User: What surface of the multi-ubiquitin domain-containing protein from Actinomycetes does this antibody Fv cover?

Target: MSDSEKRKLIHFTIDGKQYTTRDDDQEAASLLRLAGIDPIQYDLARRKKDGETKTIKDDKIVEIKDGDVFFTVRQNATVG

Starting Fv: VH: QITLKESGPTLVKPTQTLTLTCTFSGFPPKKRGGPVSWIRQPPGKALEWLASIYSDDYKFYNPSLKSRLTVTKDTSKNQVVLTMTNMDPVDTATYYCARESHKDSEYWGQGTLVTVSS VL: DIQMTQSPSSLSTSVGDRVTITCRASQDIGDDFAWYQQKPGKAPKLLIYDADNLASGVASRFSGSGSGTDFTFTISSLQPEDVATYFCQQKDIDTMTFGQGTKLEIK

This is the structural model for those sequences.
């Protein structure tokens, strides 16, 4: 087995849909594109332990933990 | 330990194509940096963003220069390559590559001065 | 097409003085905003990101404030090593725009 195959499989959701990865270190924009969402118009948001949701800027690196819950949030209205 | 270095020609004739390489090292194997960006600075002038490339190979270009720019990466060599066509004396500048880090910091190469003259 | 206008273009003051530099965006950019320091012959160094967050390893005498269109950079007590040009930056996923810079000198 390769070393990459021995890393733990991480489970997370984006907008209620299930995803897995062994790469726990990805840009927020890359996670949006994985979900088929345009990062120009949407932000990724992560649910915190206290139930609060925090948006993450697209170019920021996200450390993904097993059981993480993400949402997509449309940015401000596109007209204006 | 984390370093970025720009390499390529320092003198280019008008109409030629410029190719610059950003080589980076010292990033942990399991922790990638953020997107890699190319920025230039004409002597005595403001910085101007050229292009960015994300870890999933997605690319963004400065709209005013997009027809002249191509950015690519070679992950096996830890390199990002910028190509800019139809160089003109107004393109004379120091060219930088830059990359974000996890620790709310940003790494820049030392820059390479590219002179475009006949 | 976002323009960033810095003021002043140059500033000469004394060690220990408070320094204030401003930057105005041509449209509302929220907190998609940063400040950089650049010394002659060197690459820019990120000081402040997201308008008011200190970058890693940056001295606490540096600070930033503002949102929307009006942004302020402050050095609480100028040190000799702070002689540099300072740039503001707007940054989004698909665009970056820099201010023209403020050259800071010591009398």
């Amino acid at each position: 087995m390769s070393d990459s195959e021995k890393r733990k499989l991480i489970h997370f959701t984006i907008d209620g849909k299930q995803y897995t990865t062994r790469d726990d270190d990805q840009e927020a924009a890359s996670l949006l594109r994985l979900a088929g969402i345009d990062p120009i118009q949407y932000d990724l948001a992560r649910r915190k332990k206290d139930g609060e949701t925090k948006t993450i800027k697209d170019d920021k690196i996200v450390e993904i933990k097993d059981g993480d819950v993400f949402f997509t949030v449309r940015q401000n209205a596109t007209v204006g | 330990q984390i370093t970025l270095k720009e390499s390529g020609p320092t003198l280019v004739k008008p109409t030629q194509t410029l190719t610059l390489t950003c080589t980076f090292s010292g990033f942990p194997p399991k922790k990638r940096g953020g997107p890699v960006s190319w920025i230039r600075q004409p002597p005595g002038k403001a910085l101007e963003w050229l292009a960015s490339i994300y870890s999933d190979d997605y690319k963004f270009y400065n709209p005013s220069l997009k027809s002249r720019l191509t950015v690519t990466k070679d992950t096996s060599k830890n390199q990002v390559v910028l190509t800019m066509t139809n160089m003109d004396p107004v393109d004379t500048a120091t060219y930088y590559c830059a990359r974000e880090s996890h620790k709310d910091s940003e790494y820049w190469g030392q820059g390479t001065l590219v002179t475009v003259s006949s | 097409d976002i323009q960033m206008t810095q003021s002043p273009s140059s500033l000469s003051t004394s060690v220990g003085d408070r320094v204030t530099i401003t930057c105005r965006a041509s449209q509302d950019i929220g907190d998609d905003f940063a400040w950089y320091q650049q010394k002659p012959g060197k690459a820019p160094k990120l000081l402040i990101y997201d308008a008011d967050n200190l970058a890693s390893g940056v001295a606490s005498r540096f600070s930033g404030s503002g949102s929307g269109t009006d942004f302020t950079f402050t050095i609480s007590s100028l040190q000799p090593e702070d002689v540099a040009t300072y740039f503001c930056q707007q940054k989004d996923i698909d665009t970056m725009t820099f201010g023209q810079g403020t050259k800071l000198e010591i009398k």

Model: It covers a largely charged patch of strands, loops and a short helix. The structures are modeled, so every effect on binding is a prediction rather than a measurement. Numbering is sequential along each chain; Fv residues are marked heavy or light, and the rest are the target's.

User: Is heavy Y58H with heavy F60W likely to harm binding?

Model: Yes, likely very harmful. Heavy Y58 rests against R33 and heavy F60 against I40. The new rings may fit poorly, but the variant cannot be placed reliably.

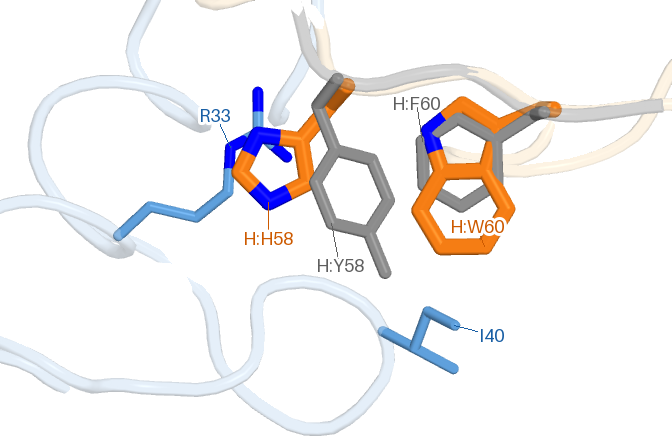
Heavy Y58H and F60W overlaid on the earlier pose, with old side chains gray, new ones orange, and target R33 and I40 blue. Here and below, any dashes link polar atoms that lie close in one sampled model; a bond that most other predictions lack is treated as absent in the text.

User: Is heavy S55K with heavy D56L a gain or a loss?

Model: A predicted loss. Heavy S55 hydrogen-bonds to E27, and heavy D56 forms a salt bridge with R33. The new pose is uncertain, but leucine cannot keep that bridge.

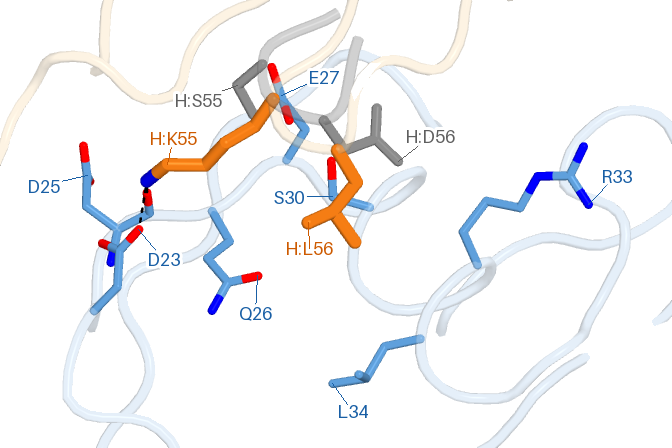
Heavy S55K and D56L near E27, S30 and R33.

User: Would heavy S101N be predicted to raise or lower binding?

Model: Neither; binding is expected to stay about level. Both side chains only graze I61. A salt bridge appears between heavy K31 and E63, but the starting design remains the baseline.

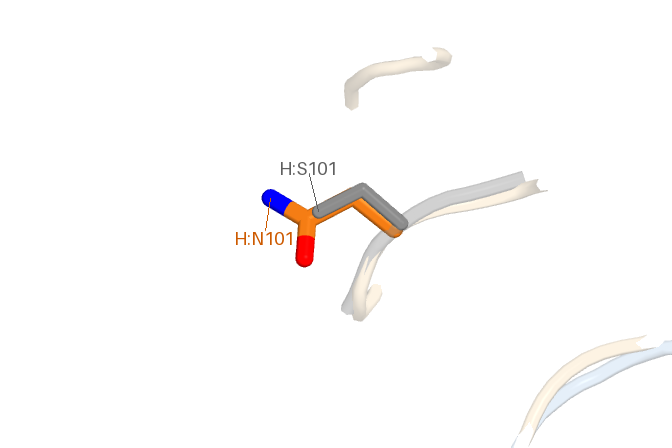
Heavy S101N, with no target residue close enough to draw.

User: Is heavy E100W with light D94W expected to make a stronger or weaker binder?

Model: Much weaker, as modeled. Heavy E100 sits near the like-charged D59, and light D94 skims I40. Two tryptophans may be too bulky, though there is no dependable pose to show it.

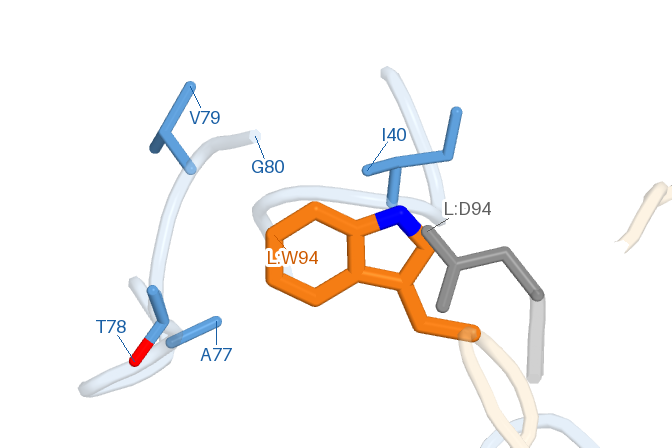
Light D94W near I40 and A77 through G80.

User: Is heavy K30R with light M96K likely to hurt?

Model: No, it is predicted to help, and becomes the baseline. Heavy K30 hardly reaches D24 and D25, whereas arginine pairs with D24 and hydrogen-bonds to the K8 and R22 backbones. Neither residue at light 96 makes steady contact. Heavy K31 gains bridges to D25 and E63, while heavy R32 loses its bond to D25 and light K91 its bridge to D59. This step cannot divide the credit.

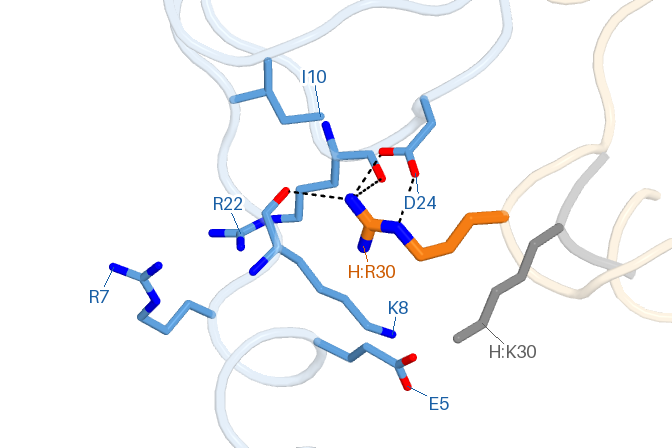
Heavy K30R near K8, R22 and D24.

User: Do you see heavy H102R with light D50E as a gain or a loss?

Model: A predicted wash, so neither is kept. Heavy 102 trades a D25 hydrogen bond and I61 packing for salt bridges to D25 and E63. Light 50 keeps its bridge to K60 but loses K57, so the effects may cancel.

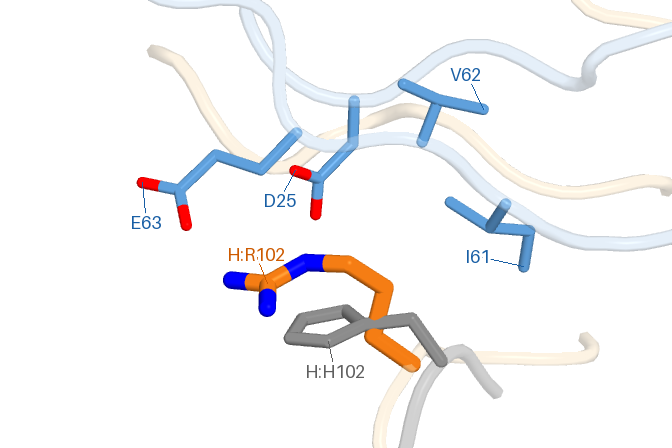
Heavy H102R near D25, I61 and E63.

User: Relative to the baseline, would heavy K31N be expected to raise or lower binding?

Model: Lower it, most likely. The lysine pairs with D24, D25 and E63, while the shorter, neutral asparagine only brushes D25. The pose shifts, and heavy R30 loses contacts too. This acidic cluster seems to favor a positive charge.

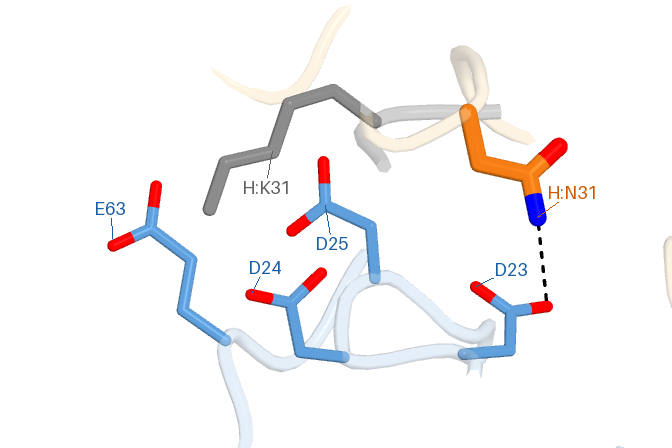
Heavy K31N near D24, D25 and E63.

User: Is heavy S101G stronger or weaker than the baseline?

Model: Stronger, by prediction, and it carries forward. Either residue scarcely meets I61. Heavy R32 regains its backbone bond to D25, while heavy R30 and K31 lose some contacts. That does not clearly explain the gain; glycine may allow a loop shape less accessible to serine or asparagine.

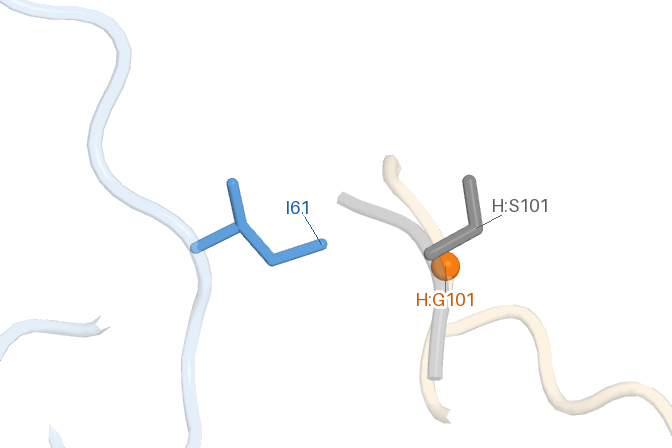
Heavy S101G beside I61.

User: Is heavy D56N likely to be harmful?

Model: Yes, likely severely so. The aspartate hydrogen-bonds to S30 and bridges to R33 on the helix, and the variant has no trustworthy pose. Asparagine is nearly the same size but neutral, suggesting that the charge matters.

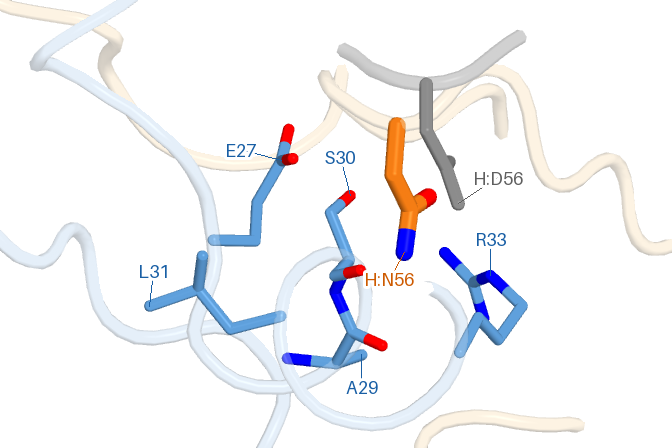
Heavy D56N overlaid on the earlier pose, near S30 and R33.

User: Is heavy G33S a gain or a loss?

Model: Neither, as computed, so glycine stays. Serine keeps the backbone bond to D25, adds another hydrogen bond there and touches Q26. Perhaps offsetting this, heavy S55 loses its bond to S30, and like charges approach: heavy R30 to R7, and heavy D56 to E27.

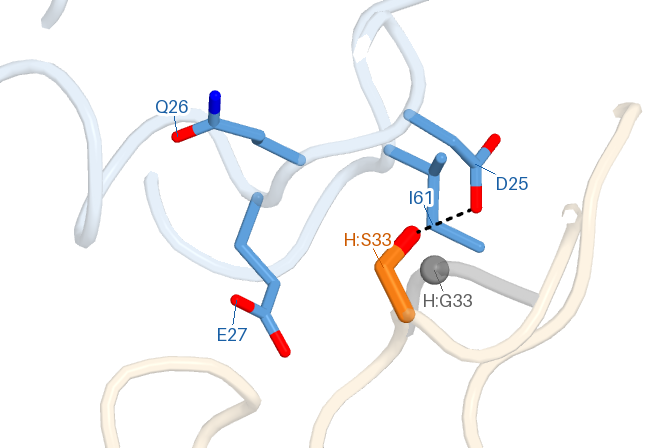
Heavy G33S near D25, Q26 and E27.

User: Would heavy Y54K with light Y49W be expected to raise or lower binding?

Model: Lower it sharply, the predictions say. Heavy Y54 lies against E27, A29 and D59 and hydrogen-bonds to D59, while light Y49, in the framework, grazes K60. Losing the heavy-chain ring is a plausible cause, but the swaps come together and their contacts are unresolved.

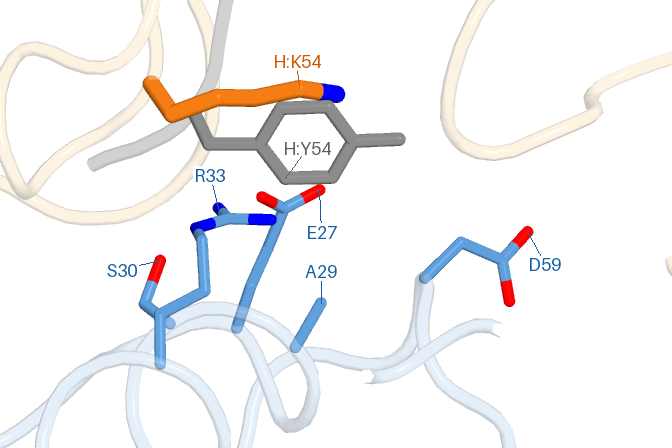
Heavy Y54K near E27, A29 and D59.

User: Is heavy G34I with heavy P35N stronger or weaker?

Model: Far weaker, by prediction. Heavy G34 lightly touches E27 and I61, and heavy P35 sits against E27 and D59. No clear pose emerges; replacing both glycine and proline may distort the loop.

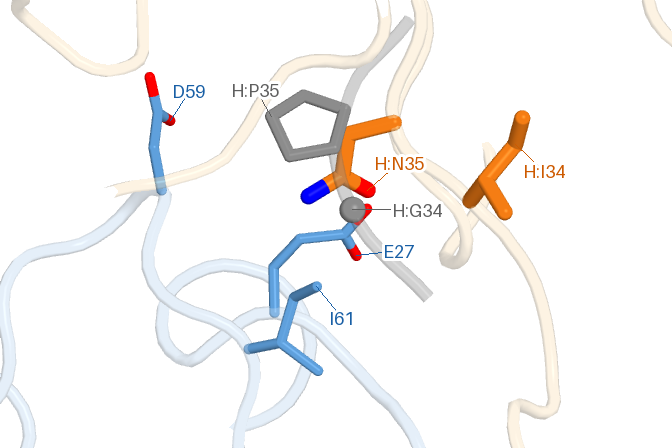
Heavy G34I and P35N overlaid on the earlier pose, near E27, D59 and I61.

User: Is light D50Q with light K96Y likely to harm binding?

Model: Yes, a large loss is expected. In this baseline, light D50 pairs with K57 and K60, and light K96 now pairs with D59. The variant's placement is uncertain, but neither neutral replacement can form a salt bridge.

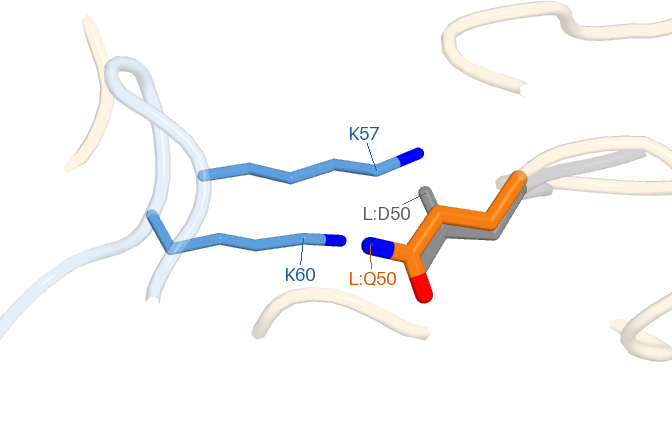
Light D50Q overlaid on the earlier pose, near K57 and K60.

User: Is heavy F60Y with heavy E100R a gain or a loss?

Model: A predicted gain, and both swaps join the baseline. Heavy F60 by now only skims R33, whereas tyrosine hydrogen-bonds to it and rests on I40. Heavy R100 just brushes D59, K60 and I61, but replaces an acid beside the acidic D59. The added bond, reduced repulsion or both could be responsible.

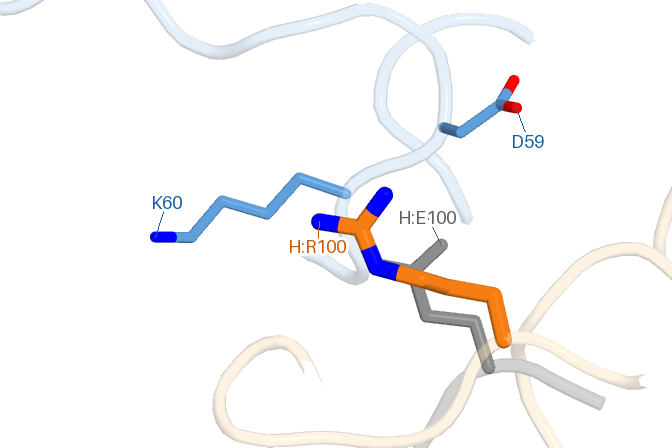
Heavy E100R near D59 and K60.

User: Would light D32W be expected to raise or lower binding?

Model: Lower it, most likely. A salt bridge to K57 gives way to packing against K57 and D58. Heavy R100 gains a bridge to D59, but heavy G33, G34 and Y54 lose hydrogen bonds. Charge seems to suit this spot better than bulk.

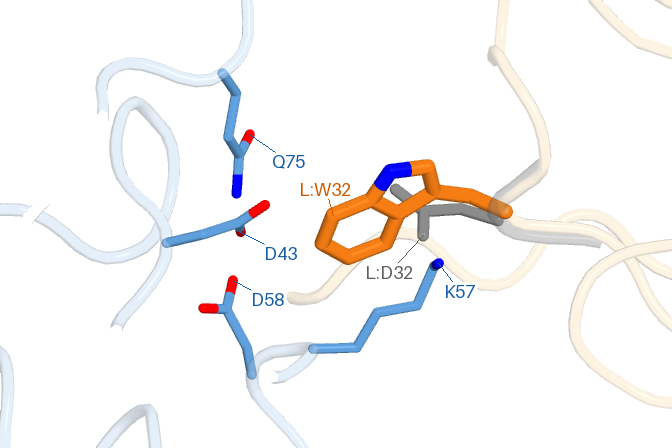
Light D32W near K57 and D58.

User: Is heavy G34Y with heavy Y54F stronger or weaker?

Model: Weaker, as modeled. Heavy 34 exchanges its backbone bond to E27 for a D25 hydrogen bond and I61 packing. Heavy F54 keeps the ring contacts but lacks the hydroxyl that bonds to D59. Heavy R32 and G33 lose backbone bonds to D25, and new salt bridges from heavy K31 and R100 apparently do not compensate.

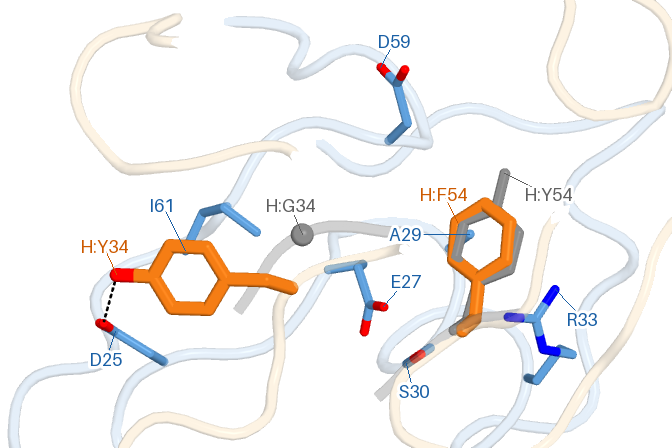
Heavy G34Y and Y54F near D25, E27, D59 and I61.

User: Is heavy Y58E with light I93F likely to hurt?

Model: Yes, it is predicted to hurt badly. Heavy Y58 leans on R33, and light I93 nestles among P39, I40 and D58. Glutamate gives up the ring and phenylalanine may crowd its site, but without a reliable pose the cause stays open.

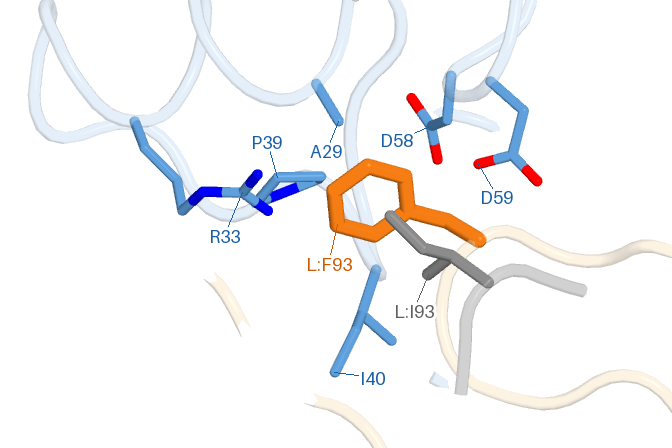
Light I93F overlaid on the earlier pose, near P39, I40 and D58.

User: Which design is best overall?

Model: The one carrying heavy K30R, F60Y, E100R and S101G with light M96K. It is predicted to bind far better than the start, with a confidently modeled interface.

Final Fv: VH: QITLKESGPTLVKPTQTLTLTCTFSGFPPRKRGGPVSWIRQPPGKALEWLASIYSDDYKYYNPSLKSRLTVTKDTSKNQVVLTMTNMDPVDTATYYCARRGHKDSEYWGQGTLVTVSS VL: DIQMTQSPSSLSTSVGDRVTITCRASQDIGDDFAWYQQKPGKAPKLLIYDADNLASGVASRFSGSGSGTDFTFTISSLQPEDVATYFCQQKDIDTKTFGQGTKLEIK

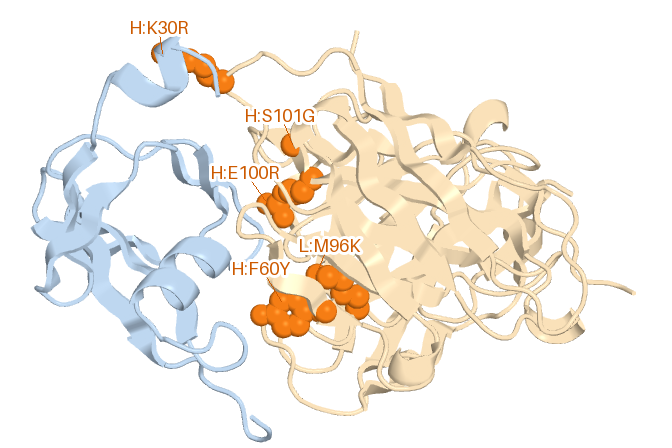
The final complex, with the target pale blue, the binder pale orange and the changed side chains as orange spheres.

User: What does this target want from a binder?

Model: The predictions favor charges matched to each patch. Single swaps support an acid at heavy 56 for R33, an acid at light 32 for K57, and lysine at heavy 31 for the acidic cluster around E63. Paired swaps suggest, less firmly, an acid at light 50 and positive side chains at heavy 30, heavy 100 and light 96.

They also favor tyrosines at heavy 54, 58 and 60 and isoleucine at light 93 for packing, again on paired evidence. Heavy S55 and the backbone of heavy 32 to 34 supply hydrogen bonds along the D25 to E27 strand, with glycine and proline apparently suiting heavy 34 and 35. Glycine is preferred at heavy 101.

The predictions argue against neutralizing the salt bridges, adding bulk at heavy 34 or light 32, and assuming that extra contacts alone mean better binding.